# Fitting a helical minibinder to a Bacillota transcriptional regulator

This site on a Bacillota transcriptional regulator poses a problem of mixed chemistry. Hydrophobic side chains on its strands lie beside a glycine-rich loop, so a binder must cover nonpolar surface while compensating any polar groups it takes out of water.

Target sequence: MKLLVVIVQDNDVNLLMDDLVENKYSVTKLATTGGFLKEGNTTLLIGVDEKKVQDCISLIDRNCKKRRSTTFINPSTQGVVMQSIPIEVEVGGATVFVLDVDQFLKL

Starting binder, 91 residues: GEEELDRELERAVEEYVSRSRELVEEEARERGMELSEEQIERILERIREVLRRVISRPQFRDAYENRNREDAAQVLGALAILGAIRFVASQ

In silico complex, binder last:
């Protein structure tokens, strides 16, 4: 089981959420209250079975338009060990971090 | 250099941990729980440990320094929120 932390621009959130729900992904949208999350972006938490991670990333990619701003979003692969949190930065107009939840969420 | 990055990331962790107190108190209130000061500090320390694990990862450090600093930092905020929810619930 992986946890995807997805940071998307607000413009893309509605379509992405609709597609995620339609494809039966477990998605939680984080509130922006308290100043923890920057305005203009929305953060989603998606619990995903390991074998569906690439399908989920593809879904995110097609719903989030790549934008040519001063910000580069480059994917990086983490070869993450059991006791560590993998971090993968990906794609289009969204940033995706992939975390191993077996150790993290059982804290 | 590397020492400056370490200092900057540690400062970010402490900032999120400090601000997480409100998240912890709000989560406890929503659950009808009263947490002692000792319980709150223990939860904040667990959140700190999670965030420190993340900033120690080479790929997170690369994302923070060379790719999208704001989005990488926002992951810390998201994990602090998740930590508050999970660690309060485990009280």
């Amino acid at each position: 089981m992986k946890l995807l932390v997805v940071i998307v621009q607000d413009n893309d959130v509605n379509l992405l959420m609709d597609d995620l729900v339609e494809n039966k992904y477990s998605v939680t949208k984080l509130a922006t209250t308290g100043g923890f999350l920057k305005e203009g972006n929305t953060t989603l938490l998606i619990g995903v079975d390991e074998k569906k991670v690439q399908d989920c990333i593809s879904l995110i990619d097609r719903n989030c338009k790549k934008r040519r701003s001063t910000t580069f979003i480059n994917p990086s692969t983490q070869g993450v060990v059991m006791q560590s949190i993998p971090i993968e930065v990906e794609v289009g107009g969204a940033t995706v971090f992939v975390l191993d939840v077996d150790q993290f969420l059982k804290l | 250099g590397e020492e400056e990055l370490d200092r900057e990331l540690e400062r970010a962790v402490e900032e999120y941990v400090s601000r997480s107190r409100e998240l912890v108190e709000e989560e406890a209130r929503e659950r009808g729980m009263e947490l002692s000061e000792e319980q709150i500090e223990r939860i904040l320390e667990r959140i700190r440990e999670v965030l420190r694990r993340v900033i120690s990862r080479p790929q997170f450090r690369d994302a923070y320094e060379n790719r999208n600093r704001e989005d990488a930092a926002q992951v810390l905020g998201a994990l602090a929120i998740l930590g508050a929810i999970r660690f309060v619930a485990s009280q």

Every structure and binding outcome here comes from computation rather than experiment. Substitutions always refer to the binder, and each variant is compared with the parent sequence, the best design up to that point.

## Helix 4 across the target's strands

R57Q+G77E+L79Y is predicted to bind more weakly. In the parent sequence, Leu79 rests on target Leu99, while binder Arg57 and Gly77 make only glancing contact. Larger side chains may crowd helix 4, but the variant has no reliable modelled placement to confirm this.

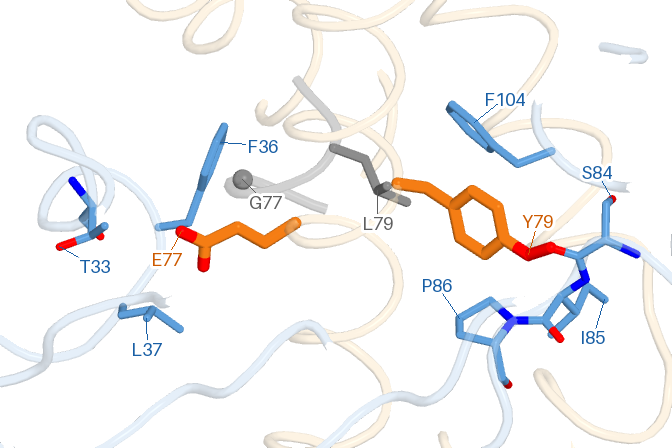
L79Y and G77E near target Phe36, Leu37 and Phe104, with old side chains gray, new ones orange and target residues blue. The close-ups each come from a single predicted structure, whose polar contacts are dashed; the text counts only contacts that most of the models share.

R57S+D71L+Q74D is expected to hurt binding greatly. Binder Asp71 and Gln74 both lie against target Ile7. The aspartate hydrogen-bonds to target Thr95, and the glutamine to target Thr43 and the Lys38 backbone. A leucine side chain cannot hydrogen-bond, and aspartate is shorter than glutamine, so lost polar anchoring is plausible, although the new arrangement is uncertain.

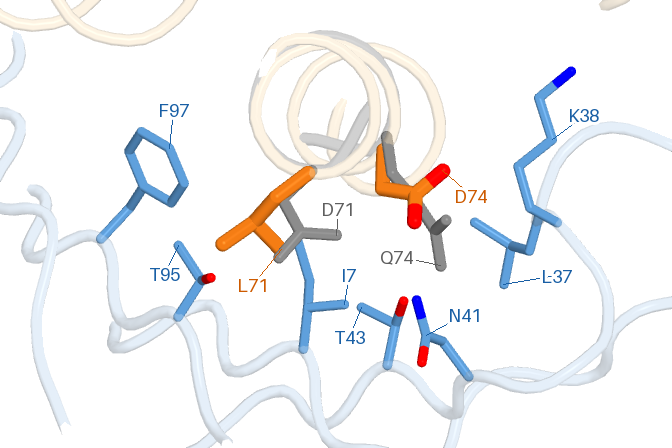
D71L and Q74D overlaid on the parent's pose, beside target Ile7, Lys38, Thr43 and Thr95.

Q59H+A78W+R86W diminishes predicted binding. Binder Ala78 just reaches target Val5, Leu30, Leu37 and Thr43, and binder Arg86 leans on target Leu105. Tryptophan may be too large for the space around the alanine, but no dependable complex emerges to show it.

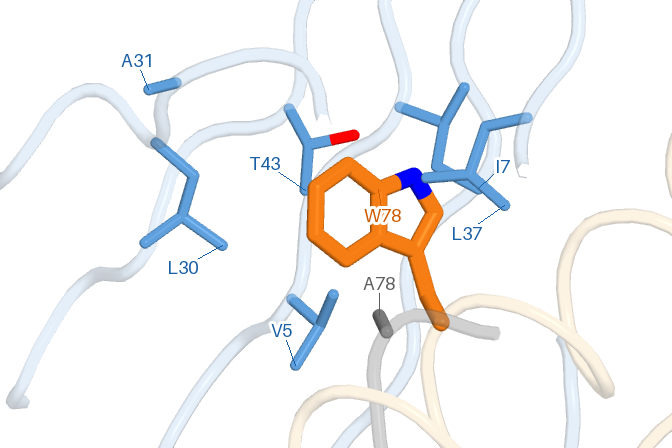
A78W among target Val5, Leu30, Leu37 and Thr43.

## Helix 3 and the start of helix 4

With F60I+A72Y+G77F, the binder is predicted to bind far more weakly. Its original Phe60 and Ala72 graze target Phe97, and its Gly77 skims target Phe36 and Leu37. Two aromatic rings replacing tiny residues could hold helix 4 off the surface, though the geometry is unresolved.

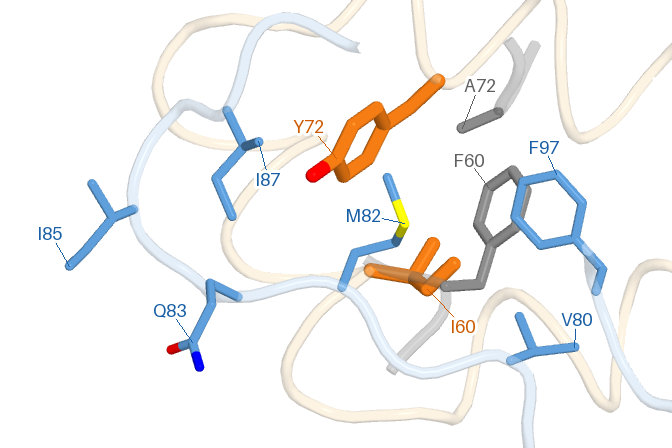
F60I and A72Y near target Ile85, Ile87 and Phe97.

Q59S+A63L+E70D is predicted to bind more tightly and becomes the parent sequence. Binder Leu63 meets target Thr95, whereas the alanine met Phe97, a target ring now engaged by binder Val54 and brushed by Ser59. Binder Asp70 forms a salt bridge with target Lys38, which the glutamate scarcely reached. Both nonpolar packing and charge pairing may contribute.

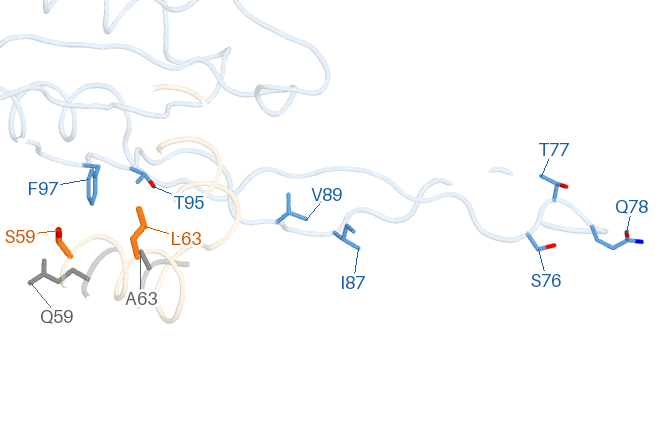
Q59S and A63L near target Ile87, Thr95 and Phe97.

## The target's Phe36 loop and its surroundings

Y16E+R19L+D71N is predicted to diminish binding sharply. Binder Tyr16 and Arg19 normally cover target Phe36, with the arginine also bonding to the target's Gly35 backbone. The variant cannot be placed reliably. Possible costs include a carboxylate beside the ring, the missing arginine donor and a neutral partner for target Thr95.

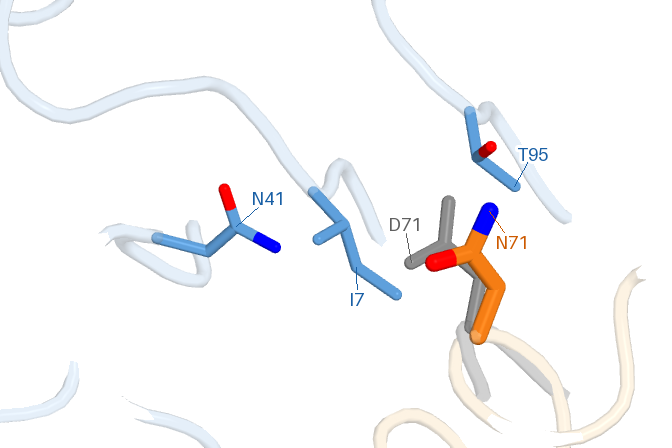
D71N superimposed on the parent's pose, with target Ile7, Asn41 and Thr95.

For Q74H+G77E, much weaker binding is predicted. Histidine's rigid ring may fail to reproduce the hydrogen bonds from binder Gln74 to target Lys38 and Thr43. Without a trustworthy structure, the role of the new glutamate near target Phe36 remains open.

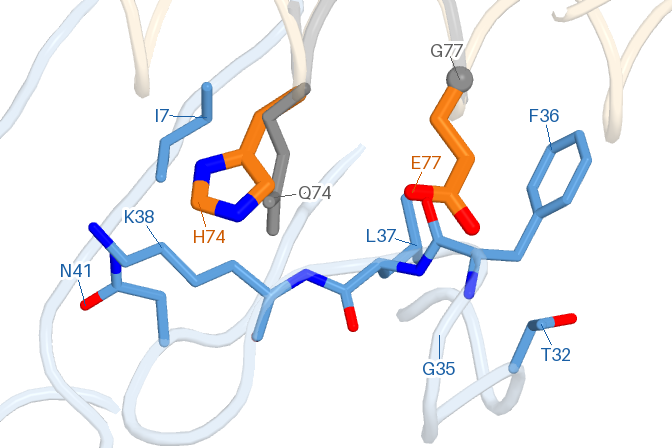
Q74H and G77E laid onto the parent's pose, near target Ile7, Phe36, Leu37 and Lys38.

Y16L+R57S+L82Y leaves predicted binding about unchanged and is not retained. Binder Leu16 still covers target Phe36, suggesting that this contact needs no aromatic partner. Binder Tyr82 keeps target Leu45 but trades Phe104 for Leu3, and binder Ser57 gives up target Leu99. Binder Arg19 gains a hydrogen bond to the target's Gly34 backbone while binder Arg53 loses one to target Gln103, so gains and losses may cancel.

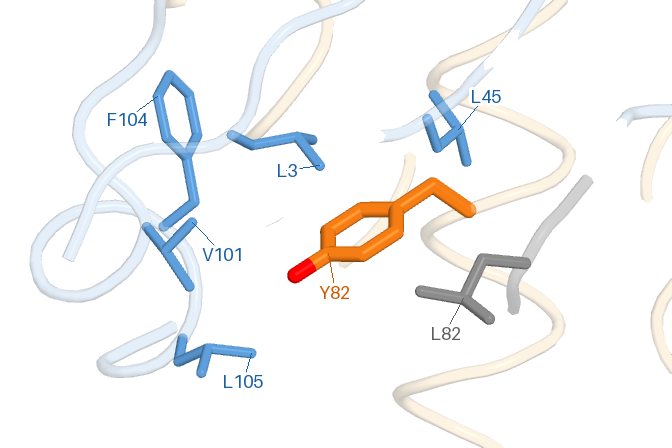
L82Y among target Leu3, Leu45 and Phe104.

R19E+D70E+F87L is expected to hurt binding. Binder Glu70 preserves the salt bridge to target Lys38, and binder Leu87 still meets target Leu107. Binder Glu19 stays against target Phe36 but loses the bond to the Gly35 backbone, a plausible cost of replacing a donor with an acceptor. Contact between binder Glu49 and target Leu107 also disappears.

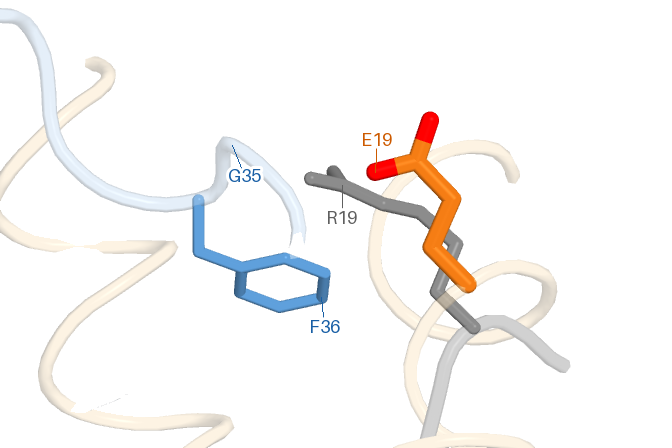
R19E beside target Gly35 and Phe36.

F60G+Q74T+I81Y is predicted to bind far more weakly. Glycine removes the ring that now rests on target Phe97, threonine probably cannot span the glutamine's hydrogen bonds, and tyrosine adds bulk where isoleucine fits target Phe36 and Leu37. Any of these could explain why the modelled complex is ill-defined.

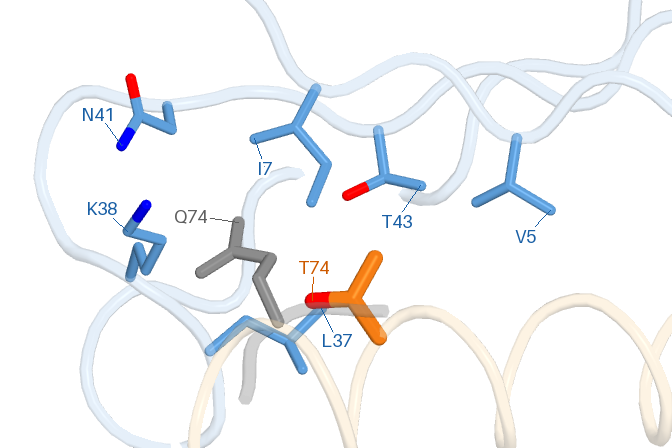
Q74T near target Ile7, Leu37, Lys38 and Thr43.

## The target's C-terminal end and neighbouring surfaces

R53W+L82Y is expected neither to help nor to hurt appreciably, so the parent sequence stands. Binder Trp53 spreads over target Leu99, Gln103 and Leu107 but forfeits the arginine's hydrogen bond to the Gln103 backbone. Binder Tyr82 adds target Leu3 to its neighbours Leu45 and Phe104. The extra packing may merely repay the lost bond.

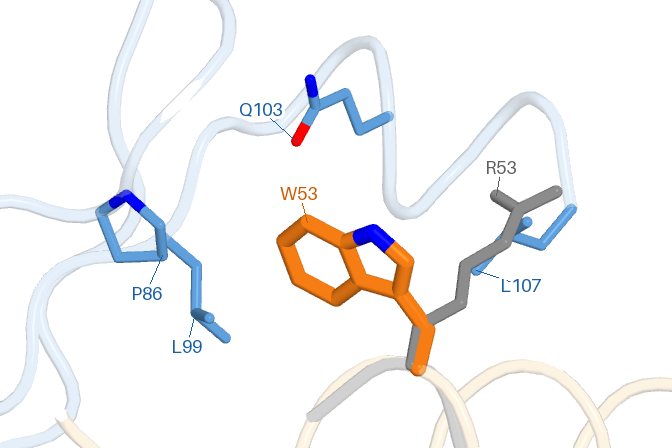
R53W near target Leu99, Gln103 and Leu107, with the old binder laid onto the new pose.

V50L+D70Q+V75W greatly diminishes predicted binding. In the parent sequence, Val50 fits against target Phe104 and Leu107, and Val75 against target Phe97. Enlarging both may overfill the interface, while neutral glutamine cannot form a salt bridge with target Lys38. The variant's own contacts are uncertain.

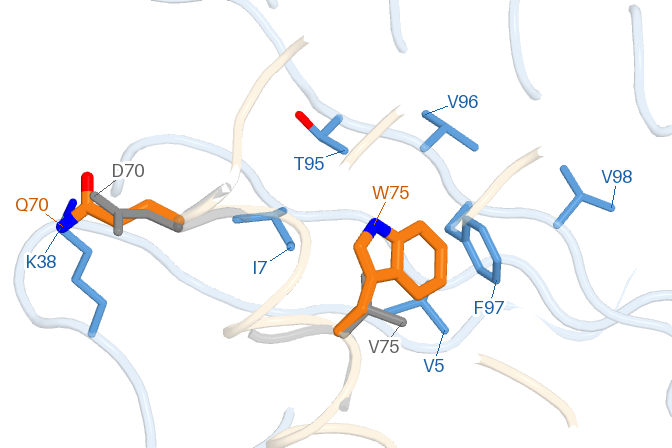
V75W and D70Q overlaid on the parent's pose, with target Ile7, Lys38 and Phe97.

Y16I+V24I+E49R is predicted to boost binding, and all three substitutions are carried forward. Binder Ile16 retains target Phe36, binder Ile24 makes no lasting contact, and binder Arg49 touches target Leu107 less than the glutamate did. Elsewhere, binder Leu23 gains target Thr33, while binder Asp70 and Ile81 lose packing against target Lys38 and Phe36, respectively. These contacts do not readily explain the gain.

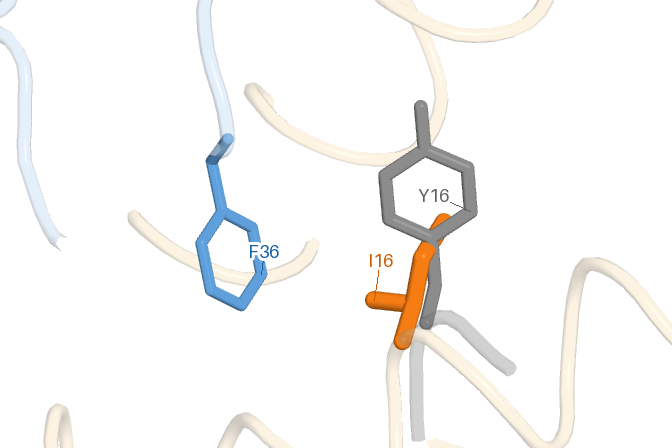
Y16I beside target Phe36.

R49K+R53K+I81A is expected to hurt binding severely. Binder position 49 remains peripheral, and binder Lys53 keeps target Leu107 but lacks the bond to Gln103. That bond is also absent from the neutral variants above, which shifts suspicion toward binder Ala81: its methyl group meets target Thr33 but no longer covers Leu37.

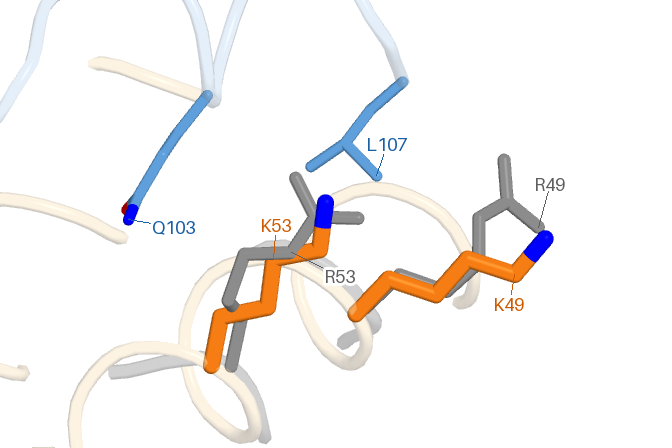
R53K and R49K near target Gln103 and Leu107.

The E8Q+F60Y+L79F variant is predicted to bind much more weakly. Binder Gln8 has no steady target partner, and binder Tyr60 stays on target Phe97. Binder Phe79 reaches target Val5 as well as Leu99 and Phe104, yet binder Asp71 loses target Ile7. The larger side chain may shift helix 4, or the tyrosine hydroxyl may be poorly accommodated.

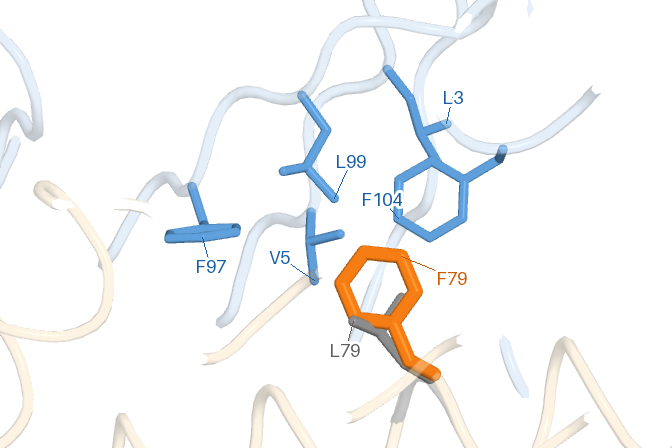
L79F among target Val5, Leu99 and Phe104, with the old binder superimposed on the new pose.

## The backbone of the target's loop

R19N+V50T+F60R brings a large drop in predicted binding. Asparagine is probably too short to replace binder Arg19, which bonds to the backbone of target Gly34 and Gly35. The other substitutions introduce a hydroxyl and a charge where nonpolar side chains met target Phe104 and Phe97. No credible placement distinguishes these possible costs.

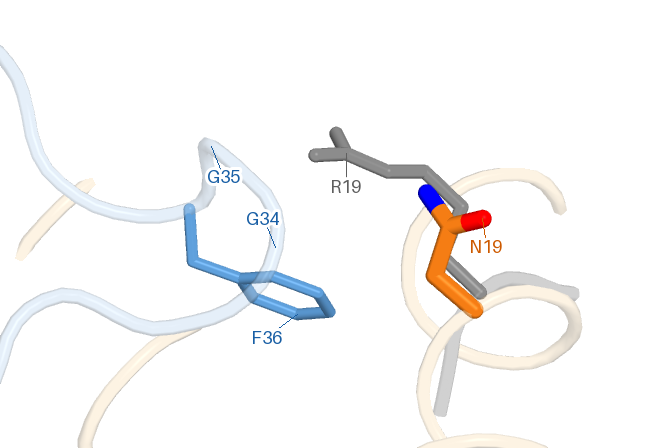
R19N laid onto the parent's pose, beside target Gly34, Gly35 and Phe36.

R67Y+G77E is expected to help binding and is kept. Binder position 67 has no stable target contact before or after. Binder Glu77 lies along target Phe36 and hydrogen-bonds to the Leu37 backbone, a job suited to its methylenes and carboxylate. Binder Ile81 gains target Thr33 and Phe36, binder Leu23 leaves target Thr33, and binder Gln74 exchanges its bond to target Lys38 for one to Asn41.

G77E is a plausible contributor, but it is never tested alone. It also appears in two earlier variants predicted to bind more weakly, where the accompanying substitutions or different parents may account for the contrast.

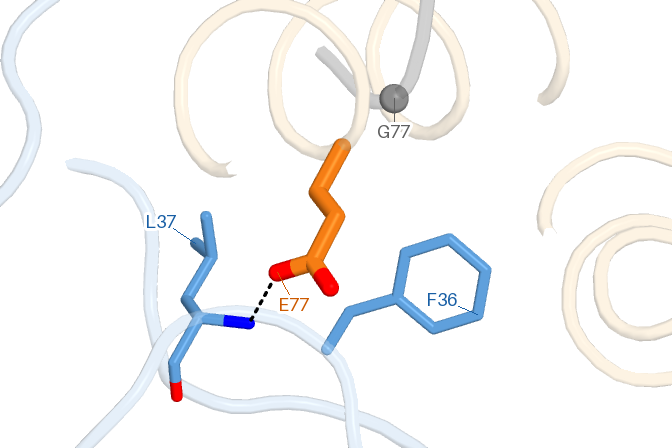
G77E beside target Phe36 and Leu37.

## The interface as a whole

The best design carries Y16I+V24I+E49R+Q59S+A63L+R67Y+E70D+G77E and is predicted to bind far more tightly than the starting binder.

Final sequence: GEEELDRELERAVEEIVSRSRELIEEEARERGMELSEEQIERILERIRRVLRRVISRPSFRDLYENYNRDDAAQVLEALAILGAIRFVASQ

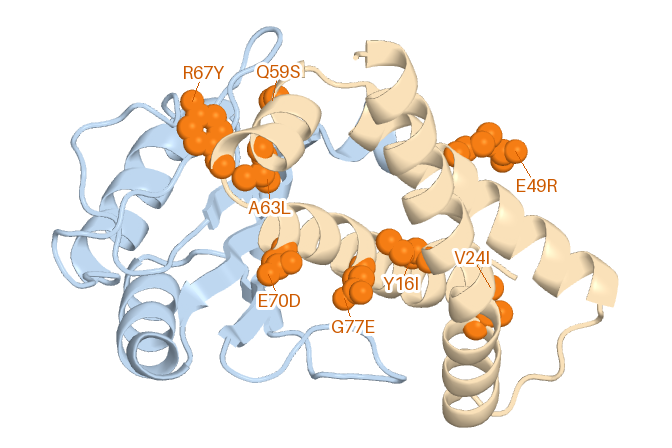
The final complex, with the target pale blue, the binder pale orange and side chains that differ from the start as orange spheres.

The predictions favor a binder whose helix 4 combines well-placed polar groups with modest hydrophobic ones. Binder Asp71 bonds to target Thr95, binder Gln74 to target Asn41 and Thr43, and an acid at position 70 pairs with target Lys38. Around them, the binder's Val50, Val54, Phe60, Leu63, Val75 and Leu79 cover the target surface from Thr95 to Phe104.

At the target's Phe36 loop, the favored pattern is nonpolar side chains at binder positions 16, 23 and 81, with binder Arg19 and Glu77 bonding to the loop backbone. Binder positions 53 and 82 appear to tolerate aromatics without clear gain. Because substitutions are tested in groups, the cautions are inferences: avoid replacing binder Arg19, Phe60, Asp71 or Gln74, shrinking Ile81, or placing bulky rings at positions 72, 75, 77, 78, 79 and 81.